Interviewer: The target is the archaeal small ribosomal subunit protein eS6: MPLKLVISDPEKGVAIQYELDDEKSNTMIGSTIGDIVEGDAIGLPGYKLKITGGSDSSGFPMRRDVHGSGKRKVLMKGPPGFRPKRKGLKRRKTVRGREVDSNISQLNMRVEEKGSAPLEELIMKAA

The starting nanobody, numbered sequentially along its chain, is: QVQLVESGGGLVQPGRSLRLSCAASGYISSLGYAAWYRQAPGKQRELVASIPYSGGTKYADSVKGRFTISRDNGKNTVYLQMNSLKPEDTAVYYCNVRGGAYWGQGTQVTVSS

Here is the predicted structure of the unmutated complex.
């Protein structure tokens, strides 16, 4: 399943989408939320990107505080995955663990170190 | 904090073999995408071999057929079997895991008669 990256640049305040082919997507499997990965293997040489979150193919969000890669129902007070309508309200919601597996369809990432070429240009070449 | 420890480097004659190991110290839940790089004096670091969590291995053209990357997830260790070593393989060899989130400090490989 192709993995879509949503890459934020905090200096520009914008996010860029980058859809990976299967080969590049496989390089992300086994990483976790919080990892700073090198972009070389996904066609972004020189870049370092932090995984900040993501979601699976069914839309269930990854949570940093849930170990592993599977779905779990957890008691939640707030986002990601639950926005309470009243203060103090909690619900059991299905989420994904913090580890990337083949069921993850989107990863949210933040630029931690820029390469020499603009990100937009590198993504256009890889498409 | 996880540390990677490379071992297995050394001085060998051309045509001989070495097996490099890269073991994670401390707890790591997954090695993820792992790779070996090398850097010779005065040159830029280059990718030698990579192994994703799933999928196929990749090799630099200069080492295909001679080097084999492998992994043992139960021991949290990545290996590089280096056969038919040549003087041009002389370099410091570095491993990384989890897509570059963790790097080792390097192990010297010297191939000289």
């Amino acid at each position: 399943m192709p993995l879509k990256l949503v890459i934020s640049d905090p200096e520009k305040g914008v996010a860029i989408q980058y859809e990976l082919d299967d080969e590049k997507s496989n390089t992300m499997i086994g990483s976790t939320i919080g990892d700073i990965v090198e972009g070389d293997a996904i066609g972004l040489p020189g870049y370092k990107l932090k995984i900040t979150g993501g979601s699976d193919s069914s839309g269930f969000p990854m949570r940093r505080d849930v170990h592993g890669s599977g779905k779990r129902k957890v008691l939640m007070k707030g986002p990601p995955g639950f926005r309470p309508k009243r203060k103090g309200l909690k619900r059991r919601k299905t989420v994904r663990g913090r580890e990337v597996d083949s069921n993850i369809s989107q990863l949210n990432m933040r630029v931690e170190e820029k390469g020499s070429a603009p990100l937009e240009e590198l993504i256009m070449k890889a498409a | 904090q996880v540390q990677l420890v490379e071992s297995g480097g050394g001085l060998v004659q051309p045509g001989r073999s070495l097996r490099l190991s890269c073991a994670a110290s401390g707890y790591i839940s997954s090695l993820g995408y792992a790779a070996w790089y090398r850097q010779a004096p005065g040159k830029q670091r280059e990718l030698v071999a990579s192994i994703p969590y799933s999928g196929g291995t990749k090799y630099a053209d200069s080492v295909k057929g001679r080097f084999t990357i492998s992994r043992d997830n139960g021991k949290n260790t990545v290996y590089l079997q280096m056969n038919s070593l040549k003087p041009e393989d002389t370099a410091v060899y570095y491993c990384n895991v989890r897509g570059g989130a963790y790097w080792g400090q390097g192990t010297q490989v010297t191939v000289s008669s």

Designer: All structures and outcomes here are model predictions, with no experimental test behind them.

Interviewer: What does glutamate in place of Ala101, in the nanobody's CDR3, do?

Designer: It scores far below the starting design, our template. Ala101 rests against the target's Asp35, whereas the variant has no reliable binding pose. A longer, acidic side chain probably fits poorly beside that aspartate.

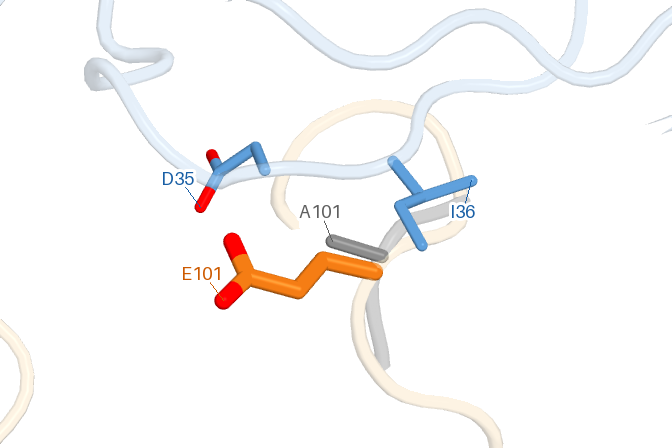
Glutamate in place of Ala101, overlaid on the template's pose near target Asp35 and Ile36, with the old side chain gray, the new one orange and target residues blue. These views use one predicted model apiece and draw its polar contacts as dashes; a bond that most other predictions lack is treated as absent in the text.

Interviewer: And leucine in place of Gly55 in CDR2, with arginine in place of Gly100 in CDR3?

Designer: The pair is predicted to be very harmful. Gly55 has no stable contact and Gly100 only grazes the target's Ile36 and Glu38, yet the docking becomes uncertain. Either glycine might provide needed flexibility.

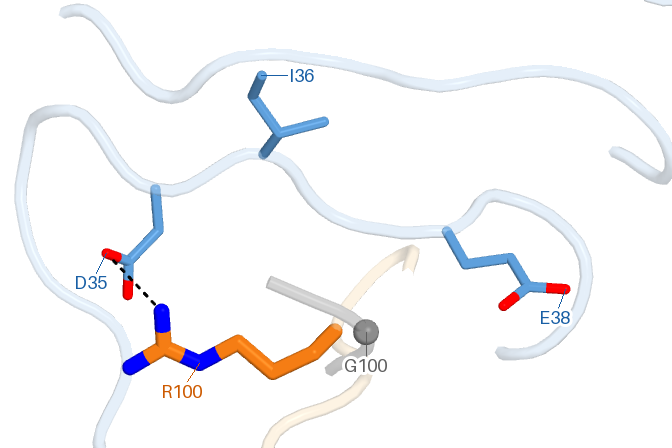
Arginine in place of Gly100, with target Asp35, Ile36 and Glu38.

Interviewer: How about glutamate in place of Gly99 in CDR3?

Designer: It underperforms badly in silico. Gly99 forms a backbone-to-backbone hydrogen bond with Glu38, on a target strand. No dependable pose remains, perhaps because a long acid is unwelcome in this close, already acidic spot.

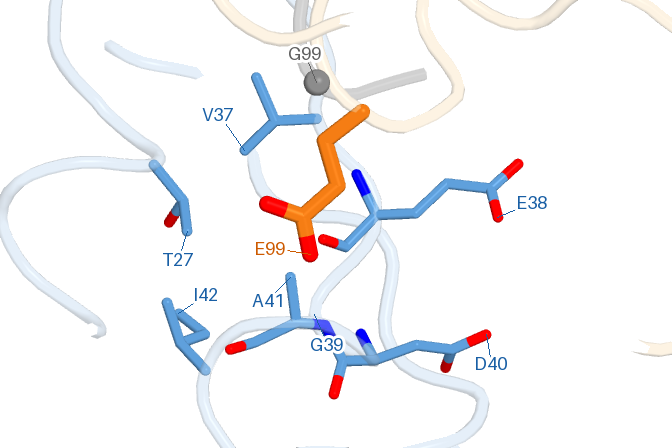
Glutamate in place of Gly99, overlaid on the template's pose near target Thr27, Val37 and Glu38.

Interviewer: What about threonine in place of Ser54 in CDR2, plus tryptophan in place of Ala101?

Designer: Together they are expected to hurt greatly, leaving the binding mode unresolved. Ser54 lightly brushes the target's Asn26 and Ile29. Tryptophan may crowd Asp35, but the two effects can't be separated.

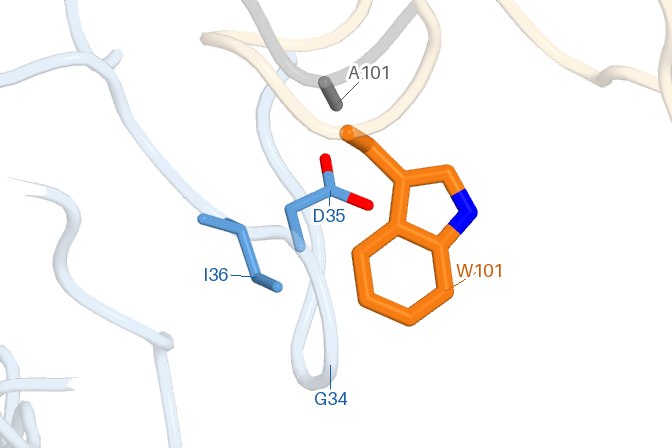
Tryptophan in place of Ala101, with target Gly34, Asp35 and Ile36.

Interviewer: And aspartate in place of Ser54, alone?

Designer: This scores far below the template, with no convincing pose. Serine's faint contacts with the target's Asn26 and Ile29 don't explain so large a drop.

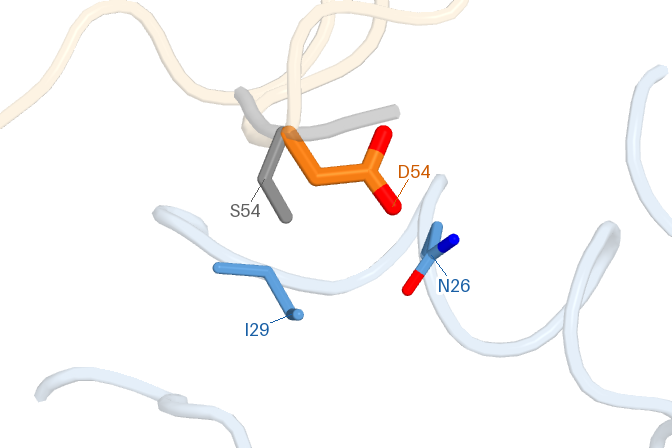
Aspartate in place of Ser54, overlaid on the template's pose near target Asn26 and Ile29.

Interviewer: What happens with lysine in place of Tyr53 in CDR2?

Designer: It outperforms the template in silico and replaces it. Like tyrosine, lysine lies against the target's Ile29, but it adds a salt bridge to the target's Glu99. Its hydrocarbon stem and charged tip seem to suit these two loop residues. Ser54 also gains a backbone hydrogen bond to the target's Asn26.

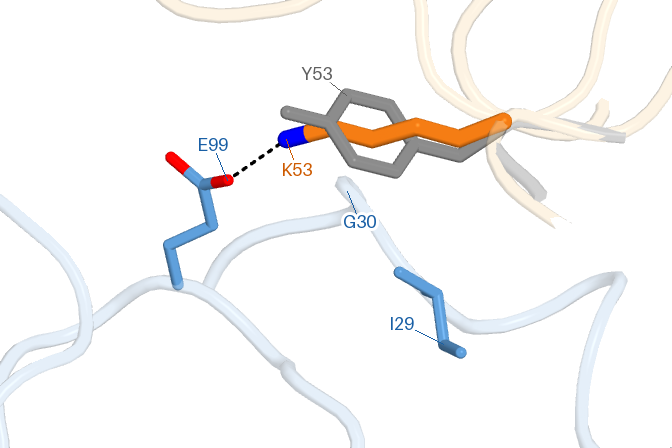
Lysine in place of Tyr53, with target Ile29, Gly30 and Glu99.

Interviewer: With Lys53 kept, what about histidine in place of Arg98 in CDR3?

Designer: That is predicted to be very harmful here. Arg98 leans on the target's Thr32, hydrogen-bonds to it and to the Gly30 backbone, and forms a salt bridge with Asp35. Shorter and mostly neutral, histidine yields no trustworthy pose in this template.

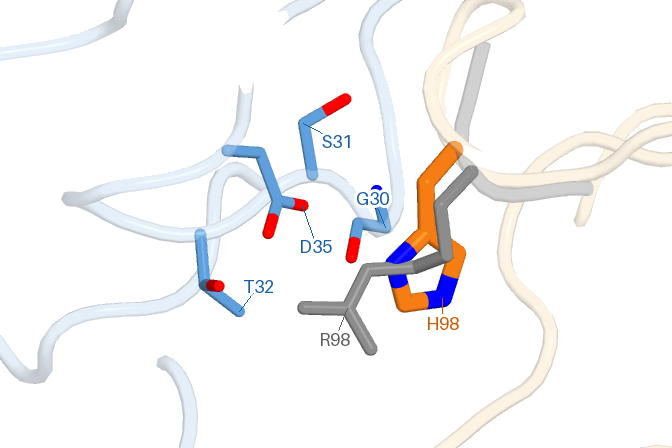
Histidine in place of Arg98, with target Gly30, Ser31, Thr32 and Asp35.

Interviewer: And tryptophan in place of Tyr33 in CDR1?

Designer: The variant scores far below the template. Tyr33 sits against the target's Thr27 and Ala41, while tryptophan leaves the docking unsettled. The larger ring may be hard to accommodate in this setting.

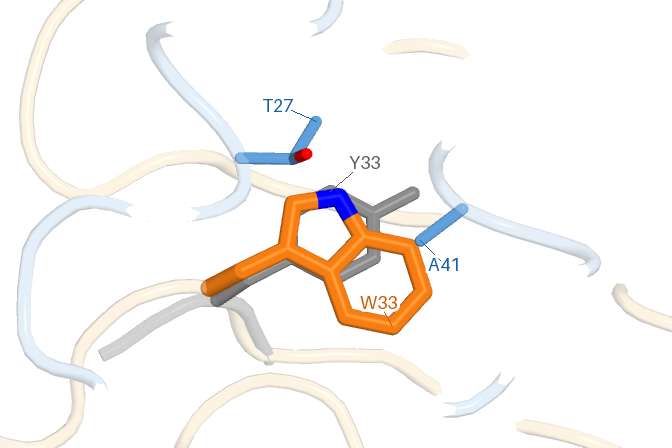
Tryptophan in place of Tyr33, with target Thr27 and Ala41.

Interviewer: What about arginine in place of Ser30 in CDR1, with tyrosine in place of Gly99?

Designer: These are expected to hurt severely. Ser30 touches the target's Gly30, and Gly99 pairs with the backbone of its Glu38. With bulk added at both close contacts, no reliable pose emerges, and either mutation could be responsible.

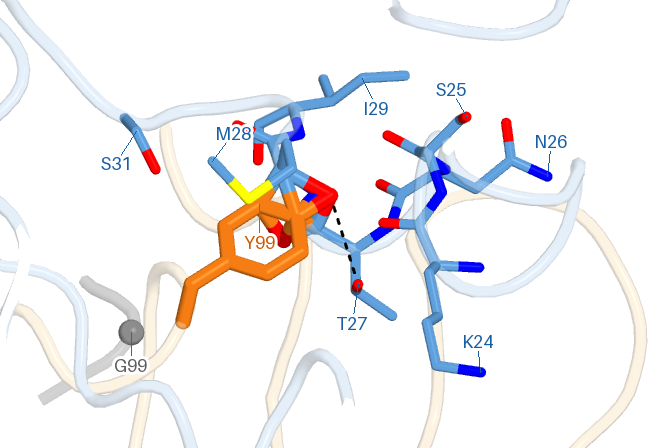
Tyrosine in place of Gly99, with target residues including Asn26, Thr27 and Ser31.

Interviewer: And alanine in place of Gly99?

Designer: It is predicted to be helpful and joins the template. The backbone bond to the target's Glu38 survives, and the new methyl group meets Val37. That hydrophobic contact apparently outweighs two lost hydrogen bonds, from Ser54 to the target's Asn26 and from Arg98 to its Gly30.

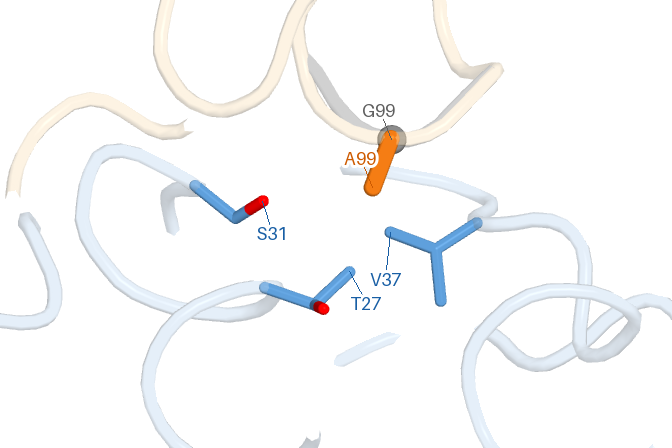
Alanine in place of Gly99, with target Thr27, Ser31 and Val37.

Interviewer: How does tryptophan in place of Tyr33 fare alongside Ala99?

Designer: It underperforms in silico. Tryptophan reaches the target's Thr27 and Ala41, as tyrosine does, but Ala99 loses its contact with Val37. The larger ring may shift the neighboring packing.

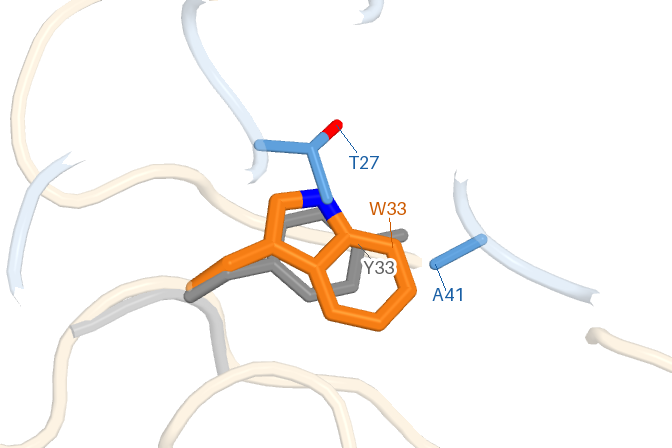
Tryptophan in place of Tyr33, with target Thr27 and Ala41.

Interviewer: What about glycine in place of Ser30, together with histidine in place of Arg98?

Designer: This variant scores above the template, so both mutations carry forward. Ser30 only skims the target's Gly30 and Glu99, and glycine makes no lasting contact. Histidine trades arginine's Thr32 hydrogen bond and Asp35 salt bridge for packing against the target's Ser31 and Asp35, plus a hydrogen bond to Asp35. Ser54 regains its bond to Asn26. Given histidine's earlier result, it seems to depend on its surroundings, perhaps the binder's Gly30, Ala99 or both.

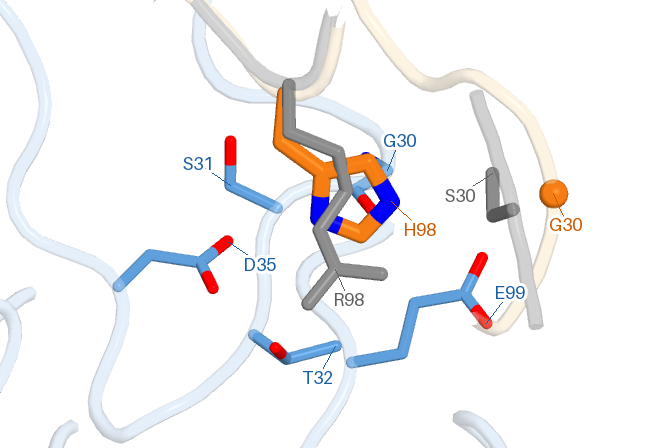
Histidine in place of Arg98 and glycine in place of Ser30, with target Gly30, Ser31, Thr32, Asp35 and Glu99.

Interviewer: And threonine in place of Gly32 in CDR1?

Designer: It is predicted to be very harmful, with no credible pose. Gly32 just brushes the target's Ile29 and Gly30. A branched side chain may lack room there, or disturb the shape of CDR1.

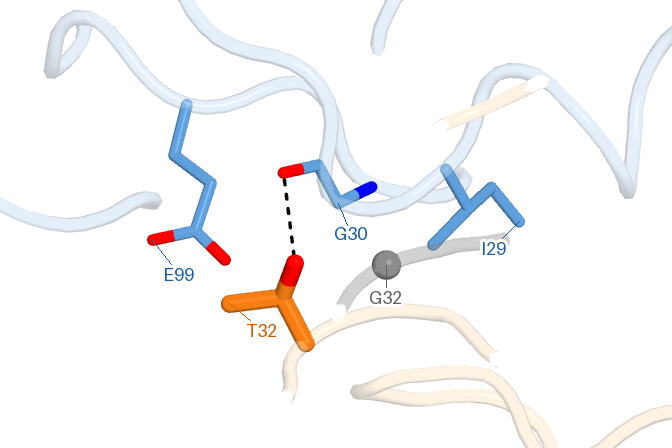
Threonine in place of Gly32, with target Ile29, Gly30 and Glu99.

Interviewer: What about tryptophan in place of Tyr33, with valine in place of Ala99?

Designer: The pair is predicted to be harmless but no better, so the template stays. Tryptophan keeps the contacts with the target's Thr27 and Ala41. Valine retains Val37 and the Glu38 backbone bond while also reaching Thr27. Tryptophan's cost thus appears to depend on the rest of the binder.

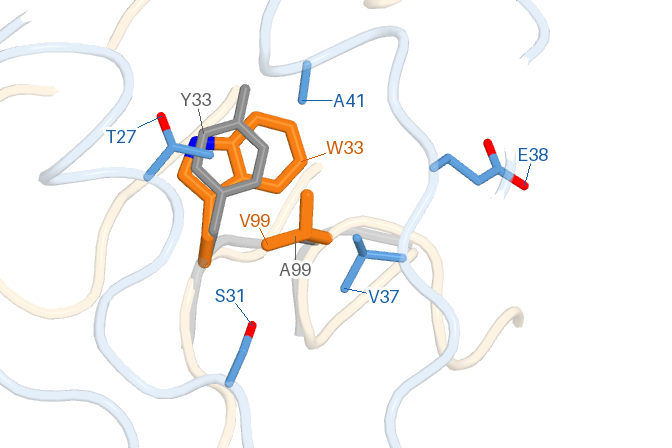
Valine in place of Ala99 and tryptophan in place of Tyr33, with target Thr27, Val37, Glu38 and Ala41.

Interviewer: And arginine in place of Ala101?

Designer: It underperforms heavily in silico. Alanine's contact with the target's Asp35 gives way to an uncertain pose, although the charges are complementary. Since glutamate also fares badly, size is the likelier problem.

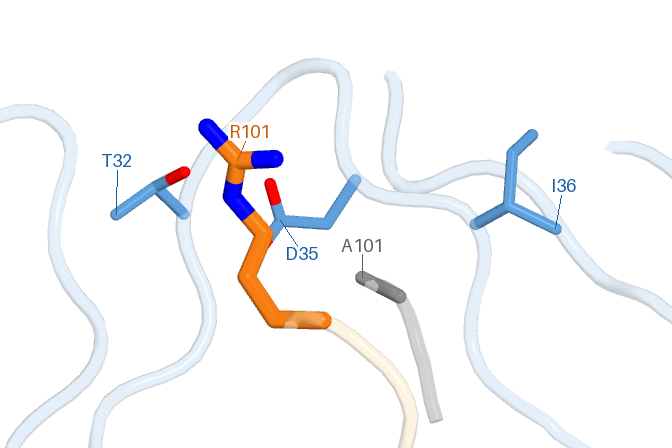
Arginine in place of Ala101, with target Thr32, Asp35 and Ile36.

Interviewer: What does valine in place of Ala99 do by itself?

Designer: It scores about level with the template, which keeps alanine. Valine preserves the contacts with the target's Val37 and Glu38 and adds Thr27, while Ser54 loses its bond to Asn26. Either small hydrophobic residue seems to fit.

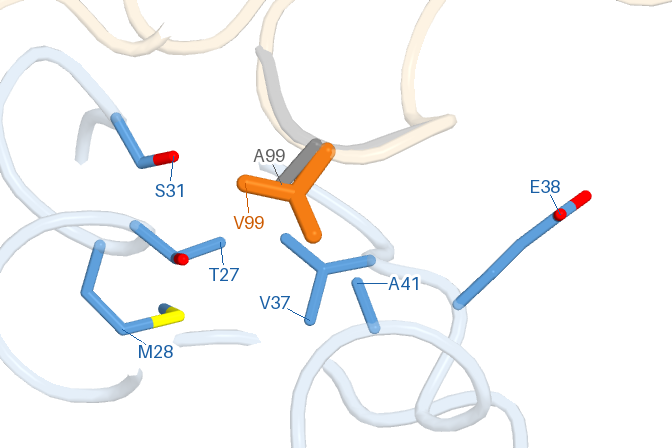
Valine in place of Ala99, with target Thr27, Val37 and Glu38.

Interviewer: And leucine in place of Ser29 in CDR1?

Designer: It is expected to hurt considerably. Serine lightly touches the target's Gly30, Thr32 and Glu99, whereas leucine presses against the target's Thr32 and Arg98. Meanwhile, Tyr33 loses its contact with Ala41 and Ser54 its bond to Asn26, suggesting that the bulk displaces the binder.

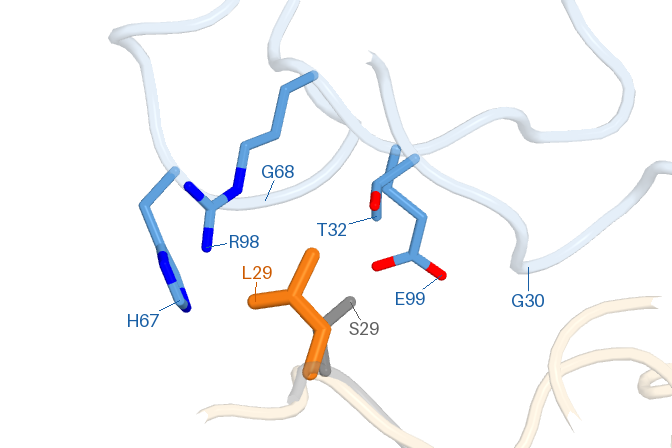
Leucine in place of Ser29, with target Gly30, Thr32, Arg98 and Glu99.

Interviewer: Which design comes out best overall?

Designer: The one carrying Gly30, Lys53, His98 and Ala99. It scores far above the start and has a confidently predicted interface.

Its sequence is: QVQLVESGGGLVQPGRSLRLSCAASGYISGLGYAAWYRQAPGKQRELVASIPKSGGTKYADSVKGRFTISRDNGKNTVYLQMNSLKPEDTAVYYCNVHAGAYWGQGTQVTVSS

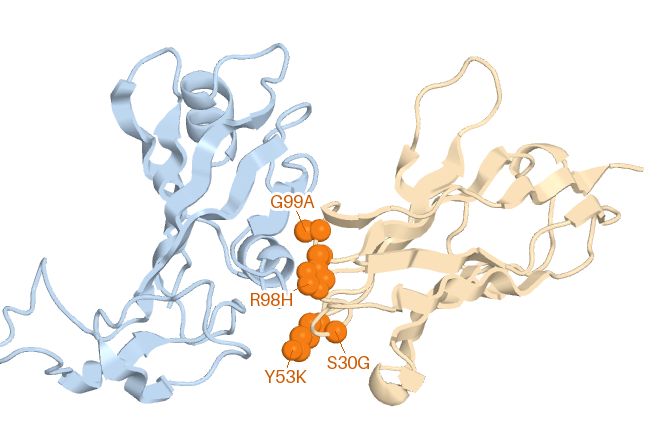
The final complex, with the target pale blue, the binder pale orange and the side chains that differ from the start as orange spheres.

Interviewer: What does this target want from a binder?

Designer: The predictions favor close packing and hydrogen bonds along the target's strand from Asp35 to Glu38. Binder position 99 prefers alanine or valine, covering Val37 while its backbone pairs with Glu38. His98 and Tyr102 hydrogen-bond to Asp35, with little Ala101 alongside, though histidine is favored only in a design that also has Gly30 and Ala99. From the framework, Trp103 packs against and hydrogen-bonds to Glu38, and Arg45 forms a salt bridge with it.

Elsewhere, the models favor lysines that can reach acids: Lys53 lies over the target's Ile29 to meet its Glu99, and Lys58 pairs with its helical Glu23. Tyr33 covers the target's Thr27 and Ala41, and Ser54 makes a backbone bond to Asn26.

On the binder, the predictions argue against bulk at 29, 32 and 101, and against acids at 54, 99 and 101. Tryptophan at 33 is neutral at best, and even a complementary charge appears unhelpful where the side chain lacks room.